Biochemist: The target is the ATP-cone domain of the transcriptional repressor NrdR from Lactobacillus helveticus.

Target sequence: LLVIKNDGTREPFNRKKILHGVMAAGQKRPISSDQFEQLVDHVENKVRKQGISEISSKKIGQYVMDELADLDDVAYIRFASIYREFKDMSS

Starting minibinder sequence: SEALLRELAALKGERAGLNAQIDALYPIKQAHAGKLEEVLAKMDAGDDTDETKYQYRKYLKLAVGVFHQIFALWNRQTVVSKKIKAVKAKLANQ

Structural biologist: Every structure and binding outcome here is predicted rather than measured.

Biochemist: With the starting design as the baseline, what does Tyr26Phe + Leu40Phe do to the binder?

Structural biologist: The pair is predicted to diminish binding. On the binder's first helix, Tyr26 rests against target Arg84 and Leu40 against target Val74. With a hydroxyl removed from one and a bulky ring added at the other, the binder can no longer be placed reliably. Either edit could be responsible.

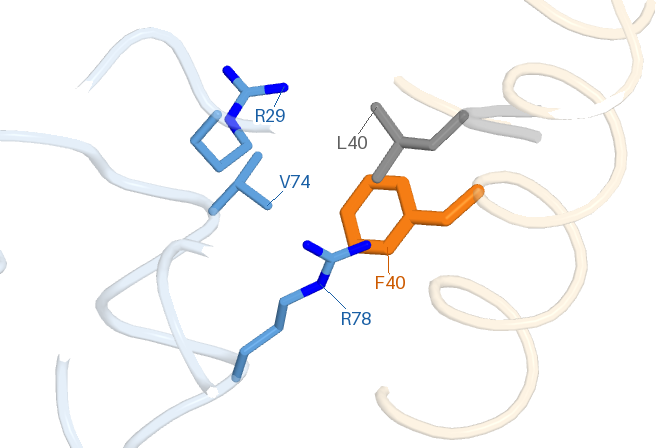
Leu40Phe near target Arg29, Val74 and Arg78, with the old side chain gray, the new one orange and target residues blue. The close-ups each come from a single predicted structure, whose polar contacts are dashed; the discussion ignores those that don't recur across predictions.

Biochemist: How about Ala63Tyr, on the second helix?

Structural biologist: That variant is expected to be a weaker binder. The methyl group of Ala63 sits against target Ile77, whereas tyrosine leaves the bound arrangement uncertain. I infer that the surfaces come too close here to admit a ring.

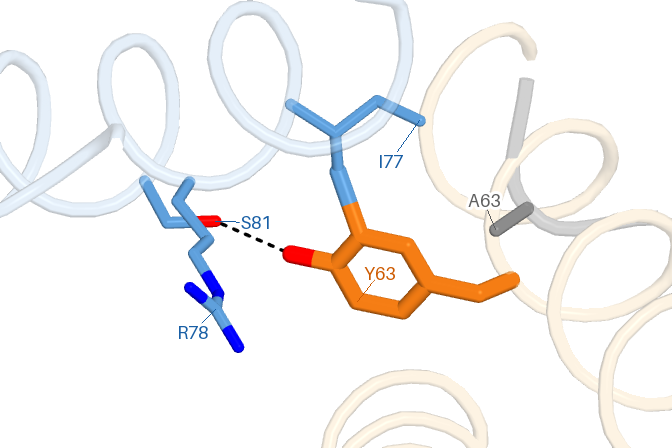
Ala63Tyr beside target Ile77, Arg78 and Ser81.

Biochemist: What comes of Asn19Lys + Trp74Asp?

Structural biologist: Predicted binding is about the same, so the baseline stays. Neither residue at position 19, on the first helix, keeps a steady target contact. On the second helix, Trp74 lies against target Tyr83, while Asp74 forms salt bridges with target Lys58 and Lys87 and a backbone hydrogen bond to Lys58. Binder His68 also gains a hydrogen bond to target Tyr76. The polar gains may roughly offset the lost aromatic packing.

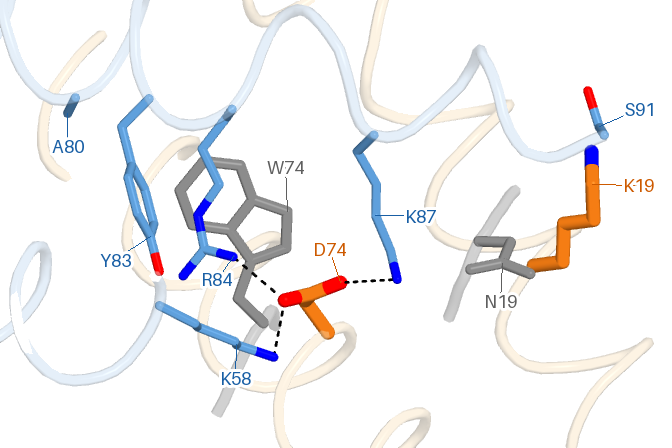
Trp74Asp and Asn19Lys with target Lys58, Tyr83, Arg84 and Lys87.

Biochemist: And Leu60Tyr + Phe67Val, both on the second helix?

Structural biologist: This step is computed to be unfavorable. Leu60 only grazes target Asp73, Val74 and Ile77, and Phe67 nestles against target Tyr76 and Ala80. The variant yields no dependable complex. Tyrosine might crowd its site or valine might leave a gap, but this step cannot separate those possibilities.

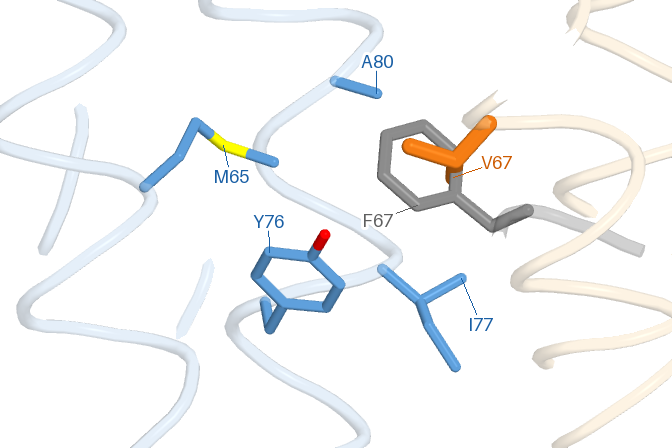
Phe67Val among target Met65, Tyr76, Ile77 and Ala80.

Biochemist: What about Glu37Gln + Leu40Tyr on the first helix?

Structural biologist: Together they are predicted to diminish binding. In the baseline, Glu37 forms a salt bridge with target Arg78, and Leu40 covers target Val74. Glutamine removes the charge, tyrosine adds bulk and a polar tip, and the binder's placement becomes uncertain. Neither edit can be blamed alone.

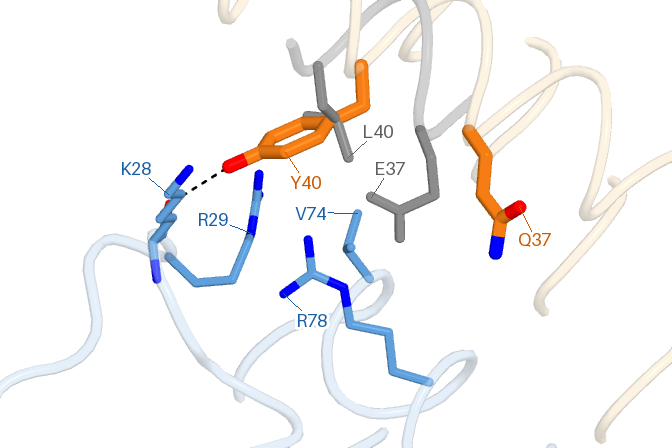
Glu37Gln and Leu40Tyr near target Lys28, Arg29, Val74 and Arg78.

Biochemist: How does His68Tyr fare?

Structural biologist: A weaker binder is expected. His68, on the second helix, just brushes target Tyr76, and the tyrosine variant has no trustworthy pose. So light a contact does not explain the loss.

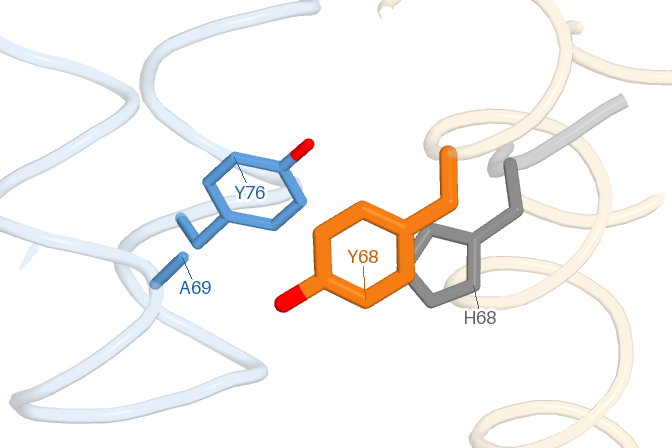
His68Tyr with target Ala69 and Tyr76.

Biochemist: What does Leu60Tyr do by itself?

Structural biologist: It is computed to be unfavorable. Leucine's glancing contact with target Asp73, Val74 and Ile77 gives way to an unresolved complex, perhaps because the ring fits poorly. This edit could therefore account for the earlier paired result, leaving the effect of Phe67Val unknown.

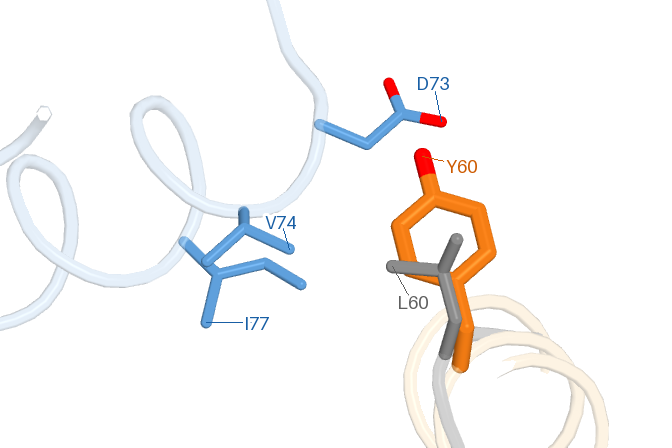
Leu60Tyr laid onto the earlier design's pose, beside target Asp73, Val74 and Ile77.

Biochemist: And Leu40Glu?

Structural biologist: That edit is predicted to diminish binding. Leucine offers target Val74 a nonpolar partner, and with glutamate no convincing pose emerges. A carboxylate probably suits that hydrophobic spot badly. Alongside the paired steps that put rings here, this suggests a preference for a medium-sized aliphatic side chain.

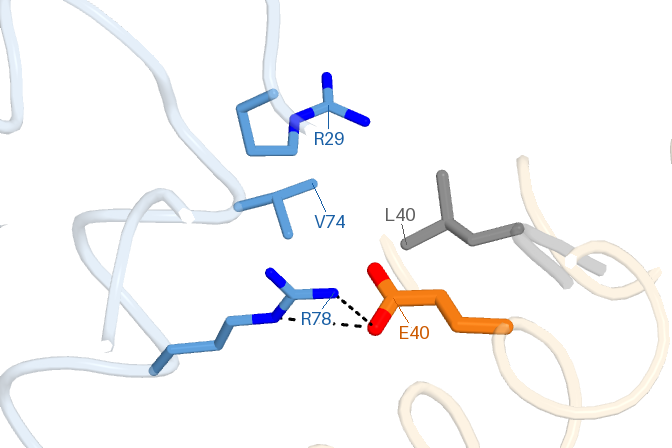
Leu40Glu near target Arg29, Val74 and Arg78.

Biochemist: What happens with Leu60Lys?

Structural biologist: The result is expected to be a weaker binder. Leu60 lies at the edge of target Asp73, Val74 and Ile77. Lysine could in principle pair with the aspartate, but the complex is too uncertain to support that. Its charge may be unwelcome beside the nonpolar neighbors.

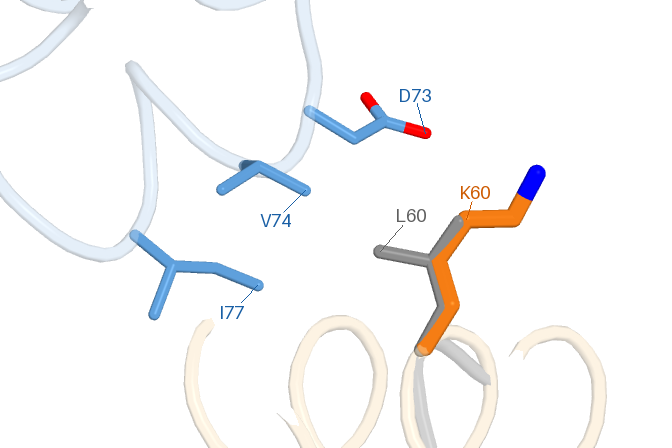
Leu60Lys overlaid on the earlier design's pose, with target Asp73, Val74 and Ile77.

Biochemist: What is the effect of Glu37Ala?

Structural biologist: It is computed to be unfavorable. Alanine cannot make the salt bridge from Glu37 to target Arg78, and the binder loses its well-defined position. Because the edit comes alone, it gives more direct reason to think that this charge pair matters.

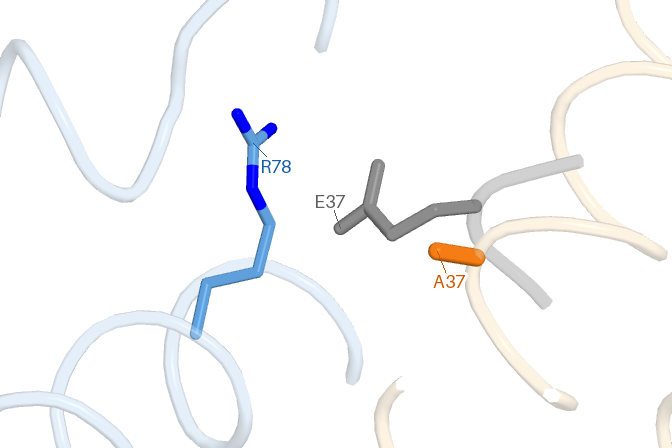
Glu37Ala with target Arg78.

Biochemist: How about Ala63Met + Thr78Glu?

Structural biologist: This pair is predicted to diminish binding, so the starting design remains the baseline. Ala63 touches target Ile77, and Thr78, farther along the second helix, hydrogen-bonds to target Lys58. Neither new side chain can be located with confidence. Crowding by methionine would agree with Ala63Tyr, though glutamate may also contribute.

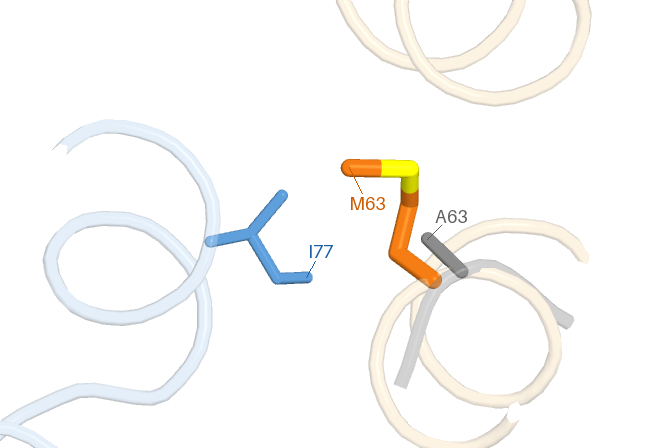
Ala63Met laid onto the earlier design's pose, next to target Ile77.

Biochemist: What does Phe71Leu do?

Structural biologist: It is predicted to boost binding greatly, and the variant becomes the baseline. Phe71, on the second helix, leans on target Met65, whereas Leu71 meets target Tyr83. Elsewhere, binder Asp23 gains a salt bridge with target Arg84, binder Tyr26 a hydrogen bond to the backbone of target Ala80, and binder His68 a hydrogen bond to target Tyr76. The smaller, still hydrophobic side chain plausibly lets both helices settle more snugly.

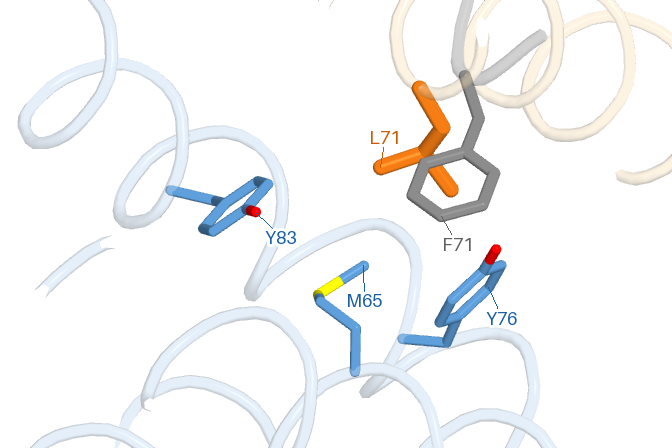
Phe71Leu among target Met65, Tyr76 and Tyr83.

Biochemist: With Leu71 in place, what about Phe67Leu?

Structural biologist: This is expected to be a stronger binder, and the edit carries forward. Phe67 contacts target Met65, Tyr76 and Ala80, and leucine keeps Tyr76 and Ala80. On the binder's first helix, Arg15 now lies against target Asp88 and hydrogen-bonds to the backbone of target Ser90, while Asn19 reaches target Lys87. The recently gained Asp23 and Tyr26 bonds disappear, as does the packing of Tyr26 against target Arg84. Leucine seems to preserve hydrophobic cover while allowing a shift toward the target's C-terminal loop.

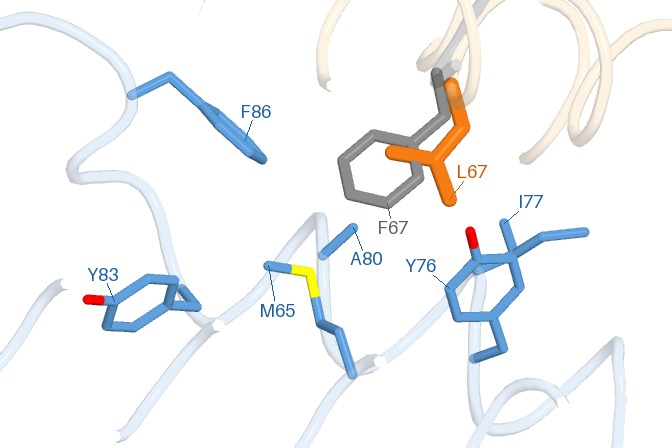
Phe67Leu with target Met65, Tyr76, Ile77, Ala80, Tyr83 and Phe86.

Biochemist: And adding Val64Ile + Trp74Ser?

Structural biologist: The step is computed to be favorable, and both edits join the baseline. Val64, on the second helix, touches target Ile77, and the larger isoleucine also reaches target Asp73. Trp74 spreads across target Lys58, Gln62, Met65, Tyr83 and Phe86, with hydrogen bonds to the backbone of Glu85 and Phe86. Serine gives up much of that, but keeps the Phe86 contacts and a backbone hydrogen bond to Lys58, and adds a side-chain bond to that lysine.

Binder Leu67 gains target Ile77 and Phe86, while binder Arg15 and Asn19 lose their contacts with target Asp88. Fuller packing at 64, a compact polar group at 74, or both could explain the gain.

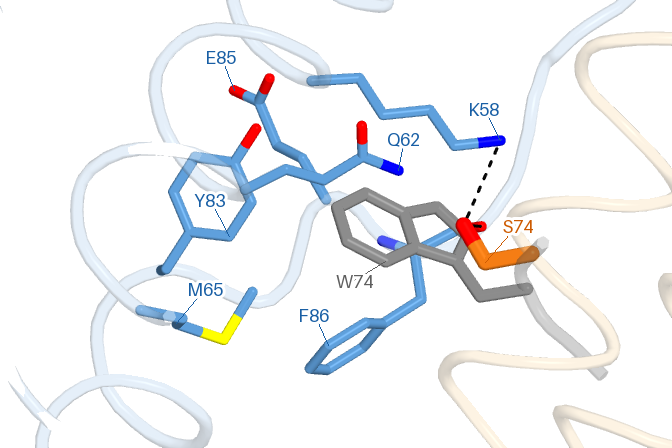
Trp74Ser among target Lys58, Gln62, Met65, Tyr83, Glu85 and Phe86.

Biochemist: How does Leu60Tyr behave on this baseline?

Structural biologist: It is again predicted to diminish binding, so leucine stays. Leu60 rests on target Asp73. Tyrosine keeps that contact, adds a hydrogen bond to it and reaches target Ile77, while binder Arg15 gains a hydrogen bond to target Ser90. However, binder Ala63 and Leu67 lose Ile77, and binder Ile64 loses Asp73. The ring appears to win its contacts at its neighbors' expense.

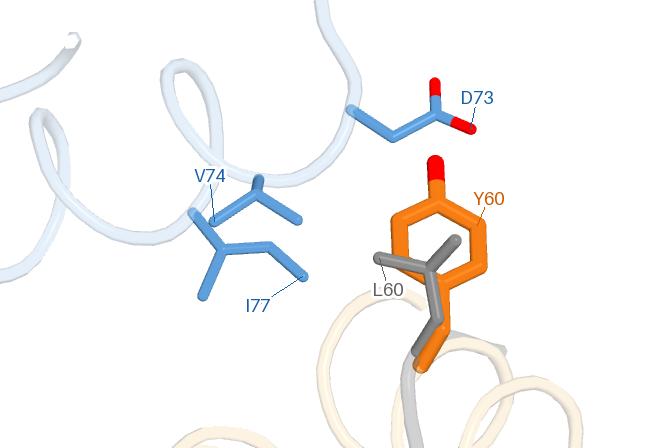
Leu60Tyr beside target Asp73, Val74 and Ile77.

Biochemist: What about Ser74Glu?

Structural biologist: That edit is computed to be unfavorable and is not kept. Serine hydrogen-bonds to target Lys58 and the backbone of Phe86, whereas glutamate merely skims target Lys58 and Arg84. Binder Asp23 regains its salt bridge with Arg84, and binder Lys29 bonds to the backbone of target Ile77. But binder Asn19 and Ile22 lose target Lys87, and Ile22 also loses Phe86. The longer side chain may unsettle the target's loop, despite a charge that complements the nearby lysine.

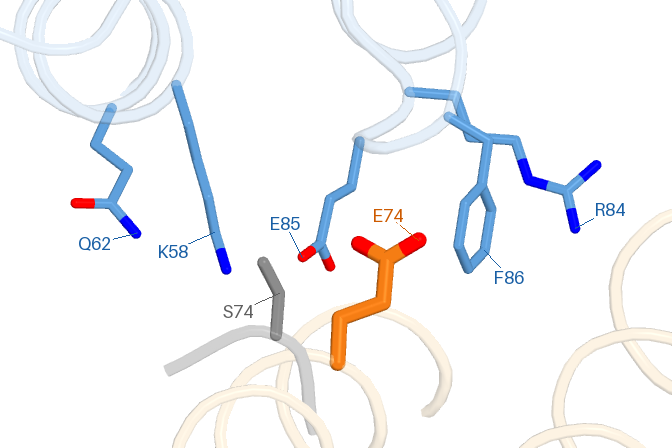
Ser74Glu near target Lys58, Gln62, Arg84, Glu85 and Phe86.

Biochemist: Which design is best overall?

Structural biologist: The one carrying Val64Ile + Phe67Leu + Phe71Leu + Trp74Ser. It is expected to be a far stronger binder than the start, and its interface is modelled with confidence.

Its sequence is: SEALLRELAALKGERAGLNAQIDALYPIKQAHAGKLEEVLAKMDAGDDTDETKYQYRKYLKLAIGVLHQILALSNRQTVVSKKIKAVKAKLANQ

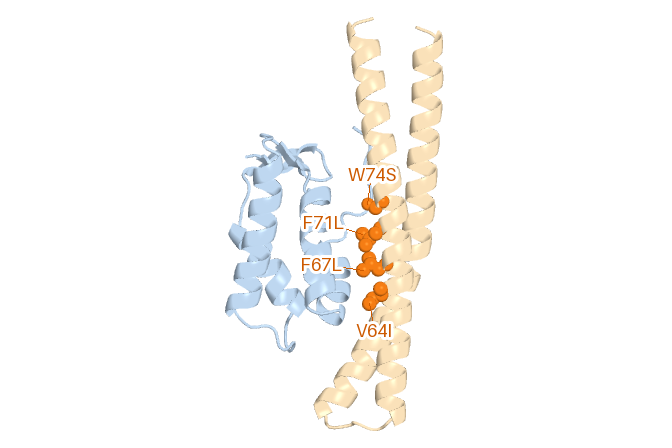
The whole final complex, with the target pale blue, the binder pale orange and side chains that differ from the start as orange spheres.

Biochemist: So what does this target want from a binder?

Structural biologist: The predictions favor an aliphatic stripe along the binder's second helix. Leu60, a small Ala63 and Ile64 cover target Asp73 and Ile77. Leu67 meets target Tyr76, Ile77, Ala80 and Phe86, and Leu71 meets target Met65 and Phe86. Leucine is preferred to phenylalanine at both 67 and 71, with the larger predicted gain at 71.

Polar contacts flank that stripe. Binder His68 hydrogen-bonds to target Tyr76, and binder Ser74 and Thr78 to target Lys58, although Ser74 and Ile64 improve on their starting residues only as a tested pair. On the first helix, the predictions favor an acidic Glu37 for target Arg78 and a nonpolar Leu40 for target Val74, while binder Asn19, Ile22, Asp23 and Tyr26 hold the target's loop around Phe86 and Lys87.

They argue against bulk at binder position 63, tyrosine or lysine at 60, tyrosine at 68, glutamate at 40 or 74, and losing the charge at 37. A side chain with more contacts of its own can still lower predicted binding, so each edit is best judged by what happens across the whole interface.